# Designing a minibinder against a bacterial DUF1858 protein

The binder covers a largely helical patch of a bacterial DUF1858 domain-containing protein. Phenylalanine, methionine and valine side chains give this surface a greasy middle, while lysines, an arginine and a histidine lie around it. The binder has 86 residues in three helices, with the second and third making most of the contacts. All structures and binding effects here are computational predictions, with no experimental measurements behind them.

Target sequence: MIQIITANKQETTPVPNNEYNITKDTHIGGLLKEYPYLKDFLISLSPKFEKLNSPFFKTMAGVATLEMISARGGFQVLDLIDKIVEEINRKQG

Starting binder: SREERRLIRDLMRALRMLVRFYRYEMLGEEEEEEEEEPITEESMERLGERAERLIKRARRYDNRELRRIIRAMERTVDAMMDAPNN

The two are predicted to dock like this:
């Protein structure tokens, strides 16, 4: 099972260097509260993430997951998670 | 169970408030009576934080009603994300 190397990459398996427990189901509100610098980082990845600065974002953040915002930004969720983990490692490692 | 029934009630209340915030933001509708919590940056943040905690707890149960309410909240948020940038 773990030997499958195609379409299911990182969907069900632990992500290397994902000690932060960040998954497709991680809520944006909790994520940005823990790592506030990710807001500007995400906006830098795509103009579609500029809604993170919207006044109503604070309510959205409690419901929205990485899966939901990655779909809106045109990212594969696992690619977005990799970028997030890399940025956290850069800032805190 | 009783916790599941409580979660249904609390999630429905959060959904109602989420829809109220959406209508305020998207439609420019005025705030409700003084009995309602005023729409401020603080109350928006509190709703988001509460919704997050409720959804996480609700996901521990295999309960169709809880999933239905969560999907409605997600659809509301999707509509907010589709809104023009202002």

Every substitution is in the binder. Each mutant is compared with its parent, the best design up to that point.

## 1. E74R

E74R, in the third helix, is expected to hurt binding. The binder's Glu74 rests against the target's Met68, and arginine keeps that contact while also reaching Val63. The extra reach does not pay, perhaps because it brings positive charge to a surface already rich in it.

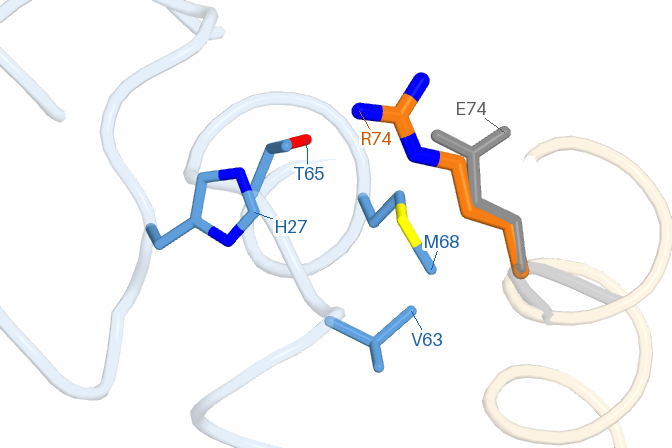
E74R near the target's His27, Val63, Thr65 and Met68, with the old side chain gray, the new one orange and target residues blue. Here and below, any dashes link polar atoms that lie close in one sampled model; the text follows the consensus of the predictions, so the two can differ.

## 2. M81E

With M81E, predicted binding is greatly reduced. The third helix's Met81 lies against the target's Arg72. Glutamate forms a salt bridge there, touches the target's Met60 and Lys51, and makes a backbone hydrogen bond to that lysine. These gains look attractive, but stripping water from a carboxylate beside Met60 may cost more than they return.

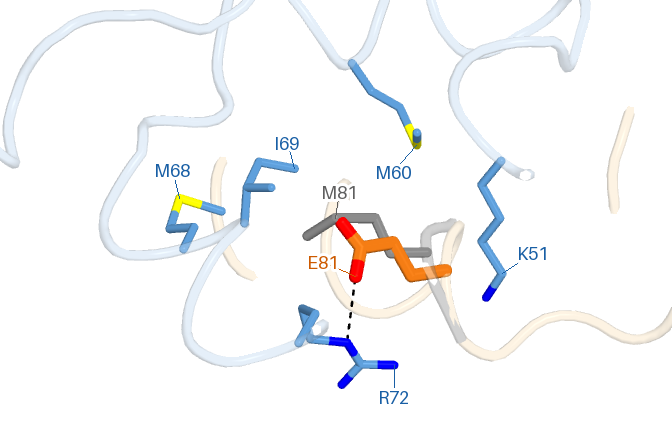
M81E among the target's Lys51, Met60, Met68, Ile69 and Arg72.

## 3. I55K and P84V

Together, I55K and P84V are predicted to be deleterious. In the second helix, Lys55 keeps isoleucine's contacts with the target's His27 and Val63, adding hydrogen bonds to the histidine and the valine's backbone. In the third, Val84 settles against the target's Lys51, which proline only grazes. The binder's Met80, however, loses the target's Phe56. A charge at the nonpolar contact made by position 55 may be the problem, though neither substitution is isolated.

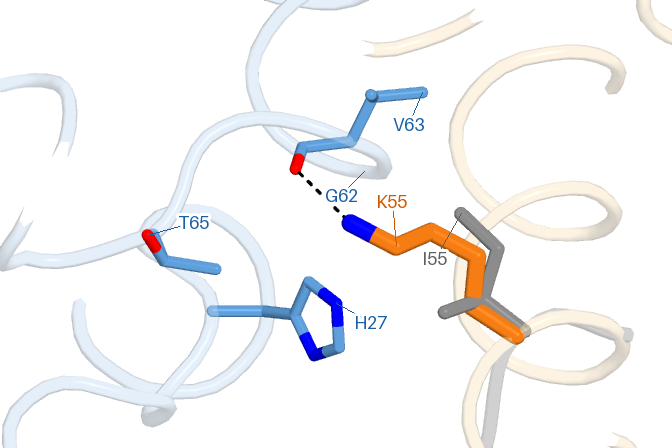
I55K by the target's His27, Gly62, Val63 and Thr65, with the old binder superimposed on the new pose.

## 4. F21L and M81F

Predicted binding is improved by F21L with M81F. In the first helix, Phe21 contacts the target's Thr59, whereas leucine reaches Phe56 too, as does the binder's nearby Tyr24. Phe81 retains methionine's contact with the target's Arg72 and adds Met60. An aromatic ring plausibly suits this spot, since it can lie against both methionine and arginine's flat guanidinium group. Both substitutions pass into the new parent.

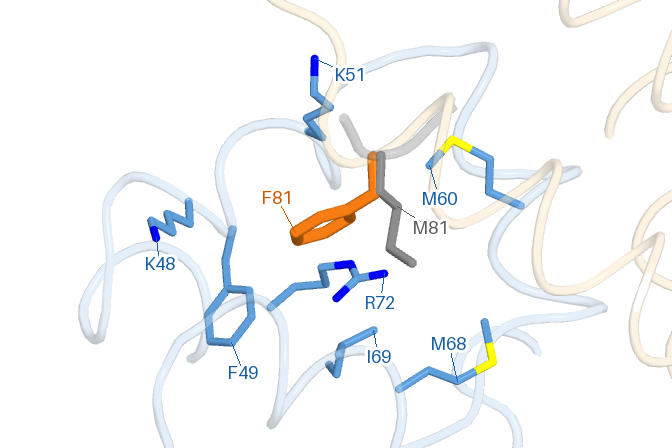
M81F with the target's Phe49, Lys51, Met60, Ile69 and Arg72 around it.

## 5. E41S and D82N

The pair E41S and D82N is expected to hurt badly. In the parent, the second helix's Glu41 forms a salt bridge with the target's Lys58, and the third helix's Asp82 forms one with Arg72. Both become hydrogen bonds from uncharged side chains, and the binder's Val77 loses the target's Met68. This basic surface seems to prefer charged partners.

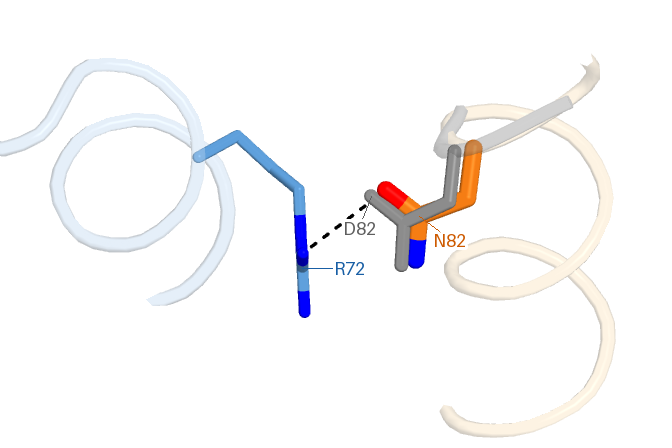
D82N beside the target's Arg72.

## 6. E74R

On the parent carrying Leu21 and Phe81, E74R again reduces predicted binding. Arginine once more adds the target's Val63 to glutamate's contact with Met68, and this time the binder's Asp78 loses its close packing with the target's Arg72. The same result in two backgrounds strengthens the case against arginine here.

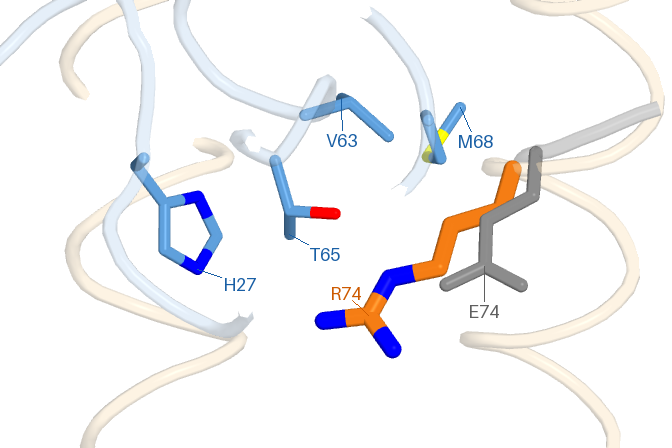
E74R with the target's His27, Val63, Thr65 and Met68.

## 7. L47V and R59M

L47V and R59M, both in the second helix, are predicted to be deleterious. Valine still contacts the target's Thr59, as leucine does. The binder's Arg59 brushes the target's Asp25, His27 and Thr65, while methionine finds no lasting partner. The binder's Asp78 and Phe81 also loosen from the target's Arg72 and Met60, respectively. Valine's weaker helix preference could contribute, but the contacts do not single out a cause.

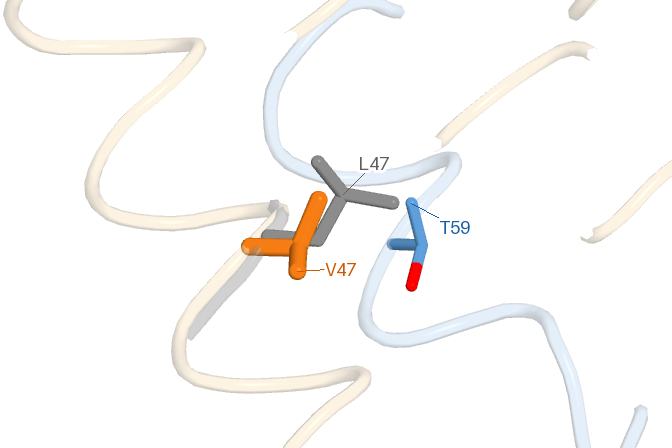
L47V next to the target's Thr59.

## 8. P84L

P84L is expected to help. Near the end of the third helix, proline only skims the target's Lys51, whereas leucine nestles against Lys51, Ser54 and Met60. It probably fills unused space, and it may steady the helix too.

Other contacts rearrange: the binder's Met26 replaces Tyr24 at the target's Phe56, and the binder's Glu41 meets the target's Pro55. The binder's Asp78 trades packing for a backbone hydrogen bond with the target's Arg72, while Ala83 loses its bond to the target's Lys51. This mutant becomes the parent.

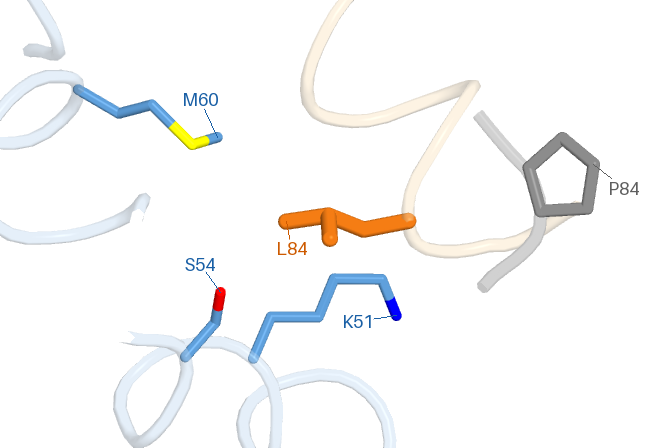
P84L with the target's Lys51, Ser54 and Met60, the old binder overlaid on the new pose.

## 9. L18N and G48S

L18N with G48S sharply reduces predicted binding. Position 18, in the first helix, only grazes the target's Thr59 and Val63 with either side chain. In the second helix, Ser48 turns glycine's light contacts into hydrogen bonds with the backbone of the target's Lys58 and Gly62, and presses against Thr59. Yet the binder's Glu41, Met44 and Glu45 each lose an interaction. Serine may crowd a close approach, or asparagine may weaken the binder's own core.

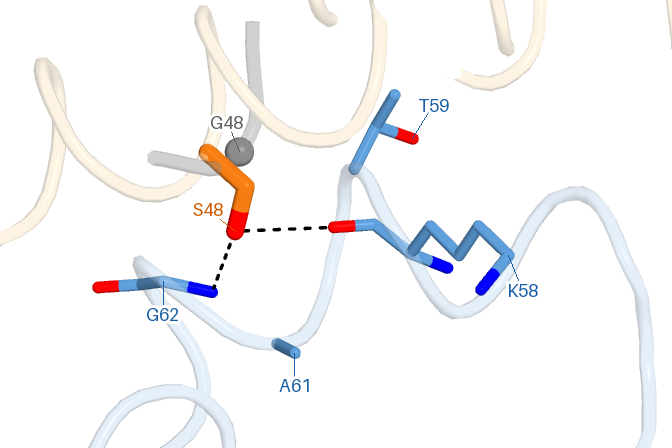
G48S facing the target's Lys58, Thr59, Ala61 and Gly62.

## 10. E49K and D82L

Combining E49K and D82L is expected to hurt. The second helix's Glu49 pairs with the target's Lys33, but lysine in its place makes no sustained contact. Leu82 touches the target's Arg72 without aspartate's salt bridge. The binder's Lys56 also loses the target's His27, and Asp78 its backbone bond to Arg72. Lost charge pairing is the likely explanation.

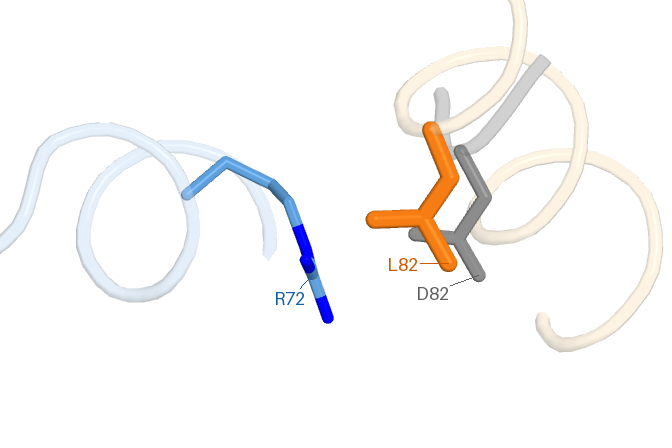
D82L alongside the target's Arg72.

## 11. I8V and N85D

I8V plus N85D is predicted to be beneficial. Position 8, in the first helix, has no steady contact with the target before or after. At the end of the third helix, Asp85 keeps asparagine's contact with the target's Lys51 and adds salt bridges to both Lys51 and Arg72. That makes N85D the likelier contributor, although it is not tested alone. Both substitutions are carried forward.

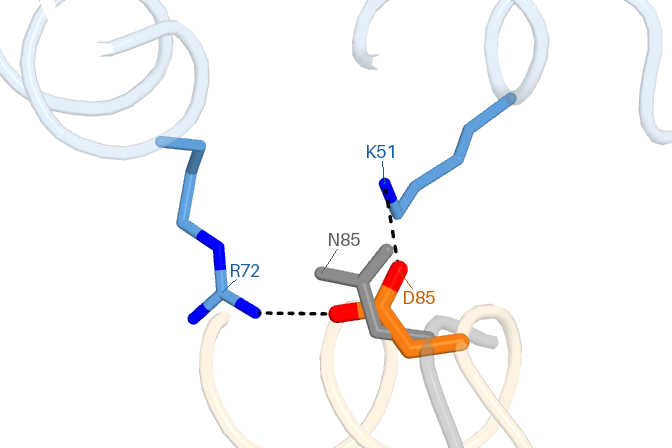
N85D with the target's Lys51 and Arg72.

## 12. E25I and I55Y

Predicted binding is reduced with E25I and I55Y. The immediate partners stay the same: the target's Phe56 for position 25 in the first helix, and His27 and Val63 for position 55. Elsewhere, the binder's Tyr24, Glu41 and Phe81 gain contacts, while Met26 loses the target's Phe56 and Leu84 loses Ser54. This reshuffling offers no clear explanation.

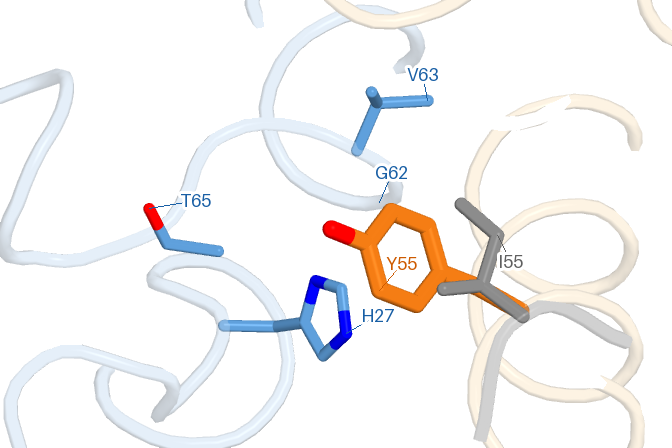
I55Y near the target's His27, Gly62, Val63 and Thr65.

## 13. F81Y

F81Y leaves predicted binding essentially unchanged. In this parent, Phe81 touches the target's Lys51, Phe57, Met60, Ala64 and Arg72. Tyrosine keeps all but Ala64, while the binder's Asp85 loses its salt bridge to Arg72. The ring seems to be what matters, with the hydroxyl bringing no net gain. The parent keeps phenylalanine.

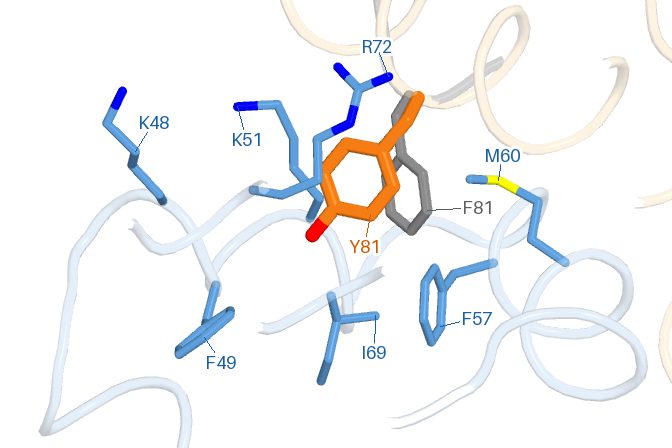
F81Y amid the target's Phe49, Lys51, Phe57, Met60, Ile69 and Arg72.

## 14. E74N and V77W

E74N with V77W is predicted to be strongly deleterious. Asn74 retains only a faint version of glutamate's contact with the target's Met68. Val77, in the third helix, fits against the target's Met60, Val63 and Met68; tryptophan gives up Met68, reaches Phe56 and hydrogen-bonds to Thr59. The whole binder shifts, and its Leu21 and Met44 lose interactions as Leu18 and Tyr22 gain others. The large ring probably cannot fit the original arrangement.

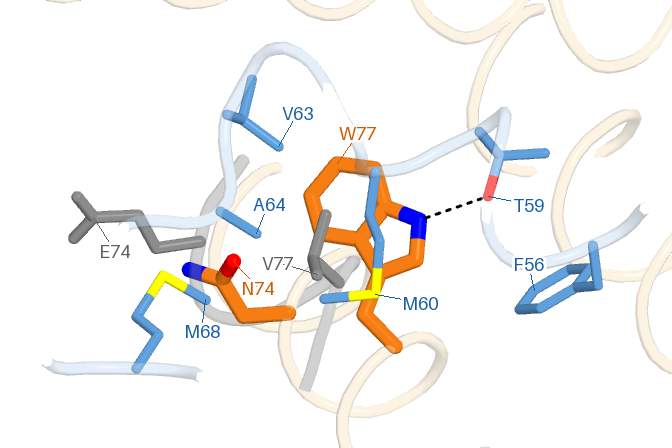
V77W and E74N against the target's Phe56, Thr59, Met60, Val63, Ala64 and Met68.

## 15. E25F

On its own, E25F is expected to hurt. Glutamate and phenylalanine both lie against the target's Phe56, so the ring finds no new partner. The contacts do not explain the decline, though this mutant and E25I both remove an acid facing a basic patch.

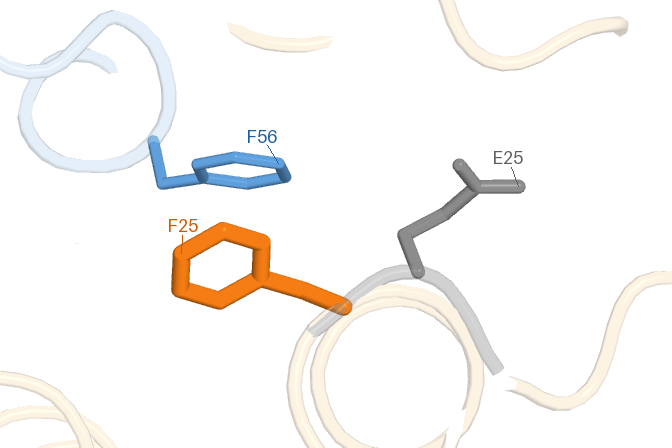
E25F beside the target's Phe56.

## 16. D78Y and L84A

With D78Y and L84A, predicted binding is much reduced. In the third helix, Tyr78 touches the target's Met68 and Arg72 but forfeits aspartate's salt bridge and backbone hydrogen bond to the arginine. Ala84 stays by the target's Lys51 and gains a backbone bond to it, yet falls short of Ser54 and Met60. The binder's Met26 and Phe81 lose contacts too. Sacrificing both a charge pair and leucine's bulk plausibly accounts for the drop.

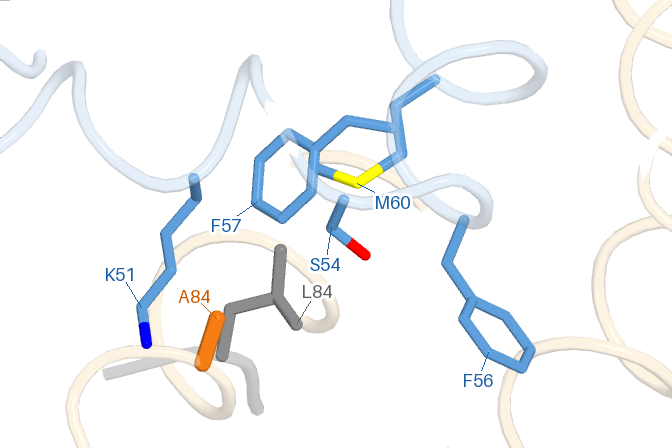
L84A with the target's Lys51, Ser54, Phe56, Phe57 and Met60.

## 17. L47W and E49D

L47W with E49D is predicted to be neutral. Tryptophan makes lighter contact with the target's Thr59 than leucine does, while Asp49 preserves glutamate's salt bridge to the target's Lys33. The binder's Phe81 also picks up the target's Ile69. Charge seems to matter more than length at position 49, and the parent is retained.

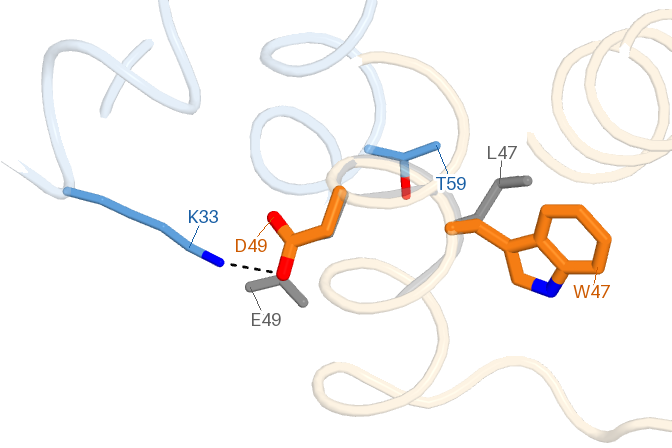
E49D and L47W with the target's Lys33 and Thr59.

## What the target wants

The best design is mutant 11, which carries I8V, F21L, M81F, P84L and N85D. Its predicted binding is greatly improved over the start, and its interface is modelled with confidence.

Final binder: SREERRLVRDLMRALRMLVRLYRYEMLGEEEEEEEEEPITEESMERLGERAERLIKRARRYDNRELRRIIRAMERTVDAMFDALDN

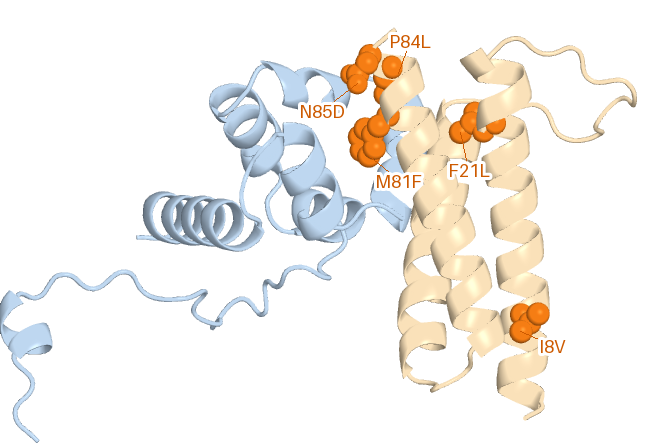
The final complex, with the target pale blue, the binder pale orange and side chains that differ from the start as orange spheres.

The predictions favor well-fitted nonpolar side chains around the target's Met60: an aromatic ring at binder position 81, leucine at 84 and a compact valine at 77. The binder's Leu21, Met26 and Met44 cover the target's Phe56, while Ile55 meets His27 and Val63.

Around that center, the predictions favor acids. Binder positions 78, 82 and 85 pair with the target's Arg72, position 85 also with Lys51, and position 49, as either glutamate or aspartate, with Lys33. Glutamate is also worth keeping at binder positions 25, 41 and 74.

The clearest things to avoid are glutamate at 81, arginine at 74 and phenylalanine at 25. Paired substitutions also caution against removing salt bridges, enlarging Gly48 or Val77, and shrinking Leu84. Extra hydrogen bonds often accompany poorer predicted binding here, so the modelled surface seems to reward a snug nonpolar fit, with negative charge reserved for its rim.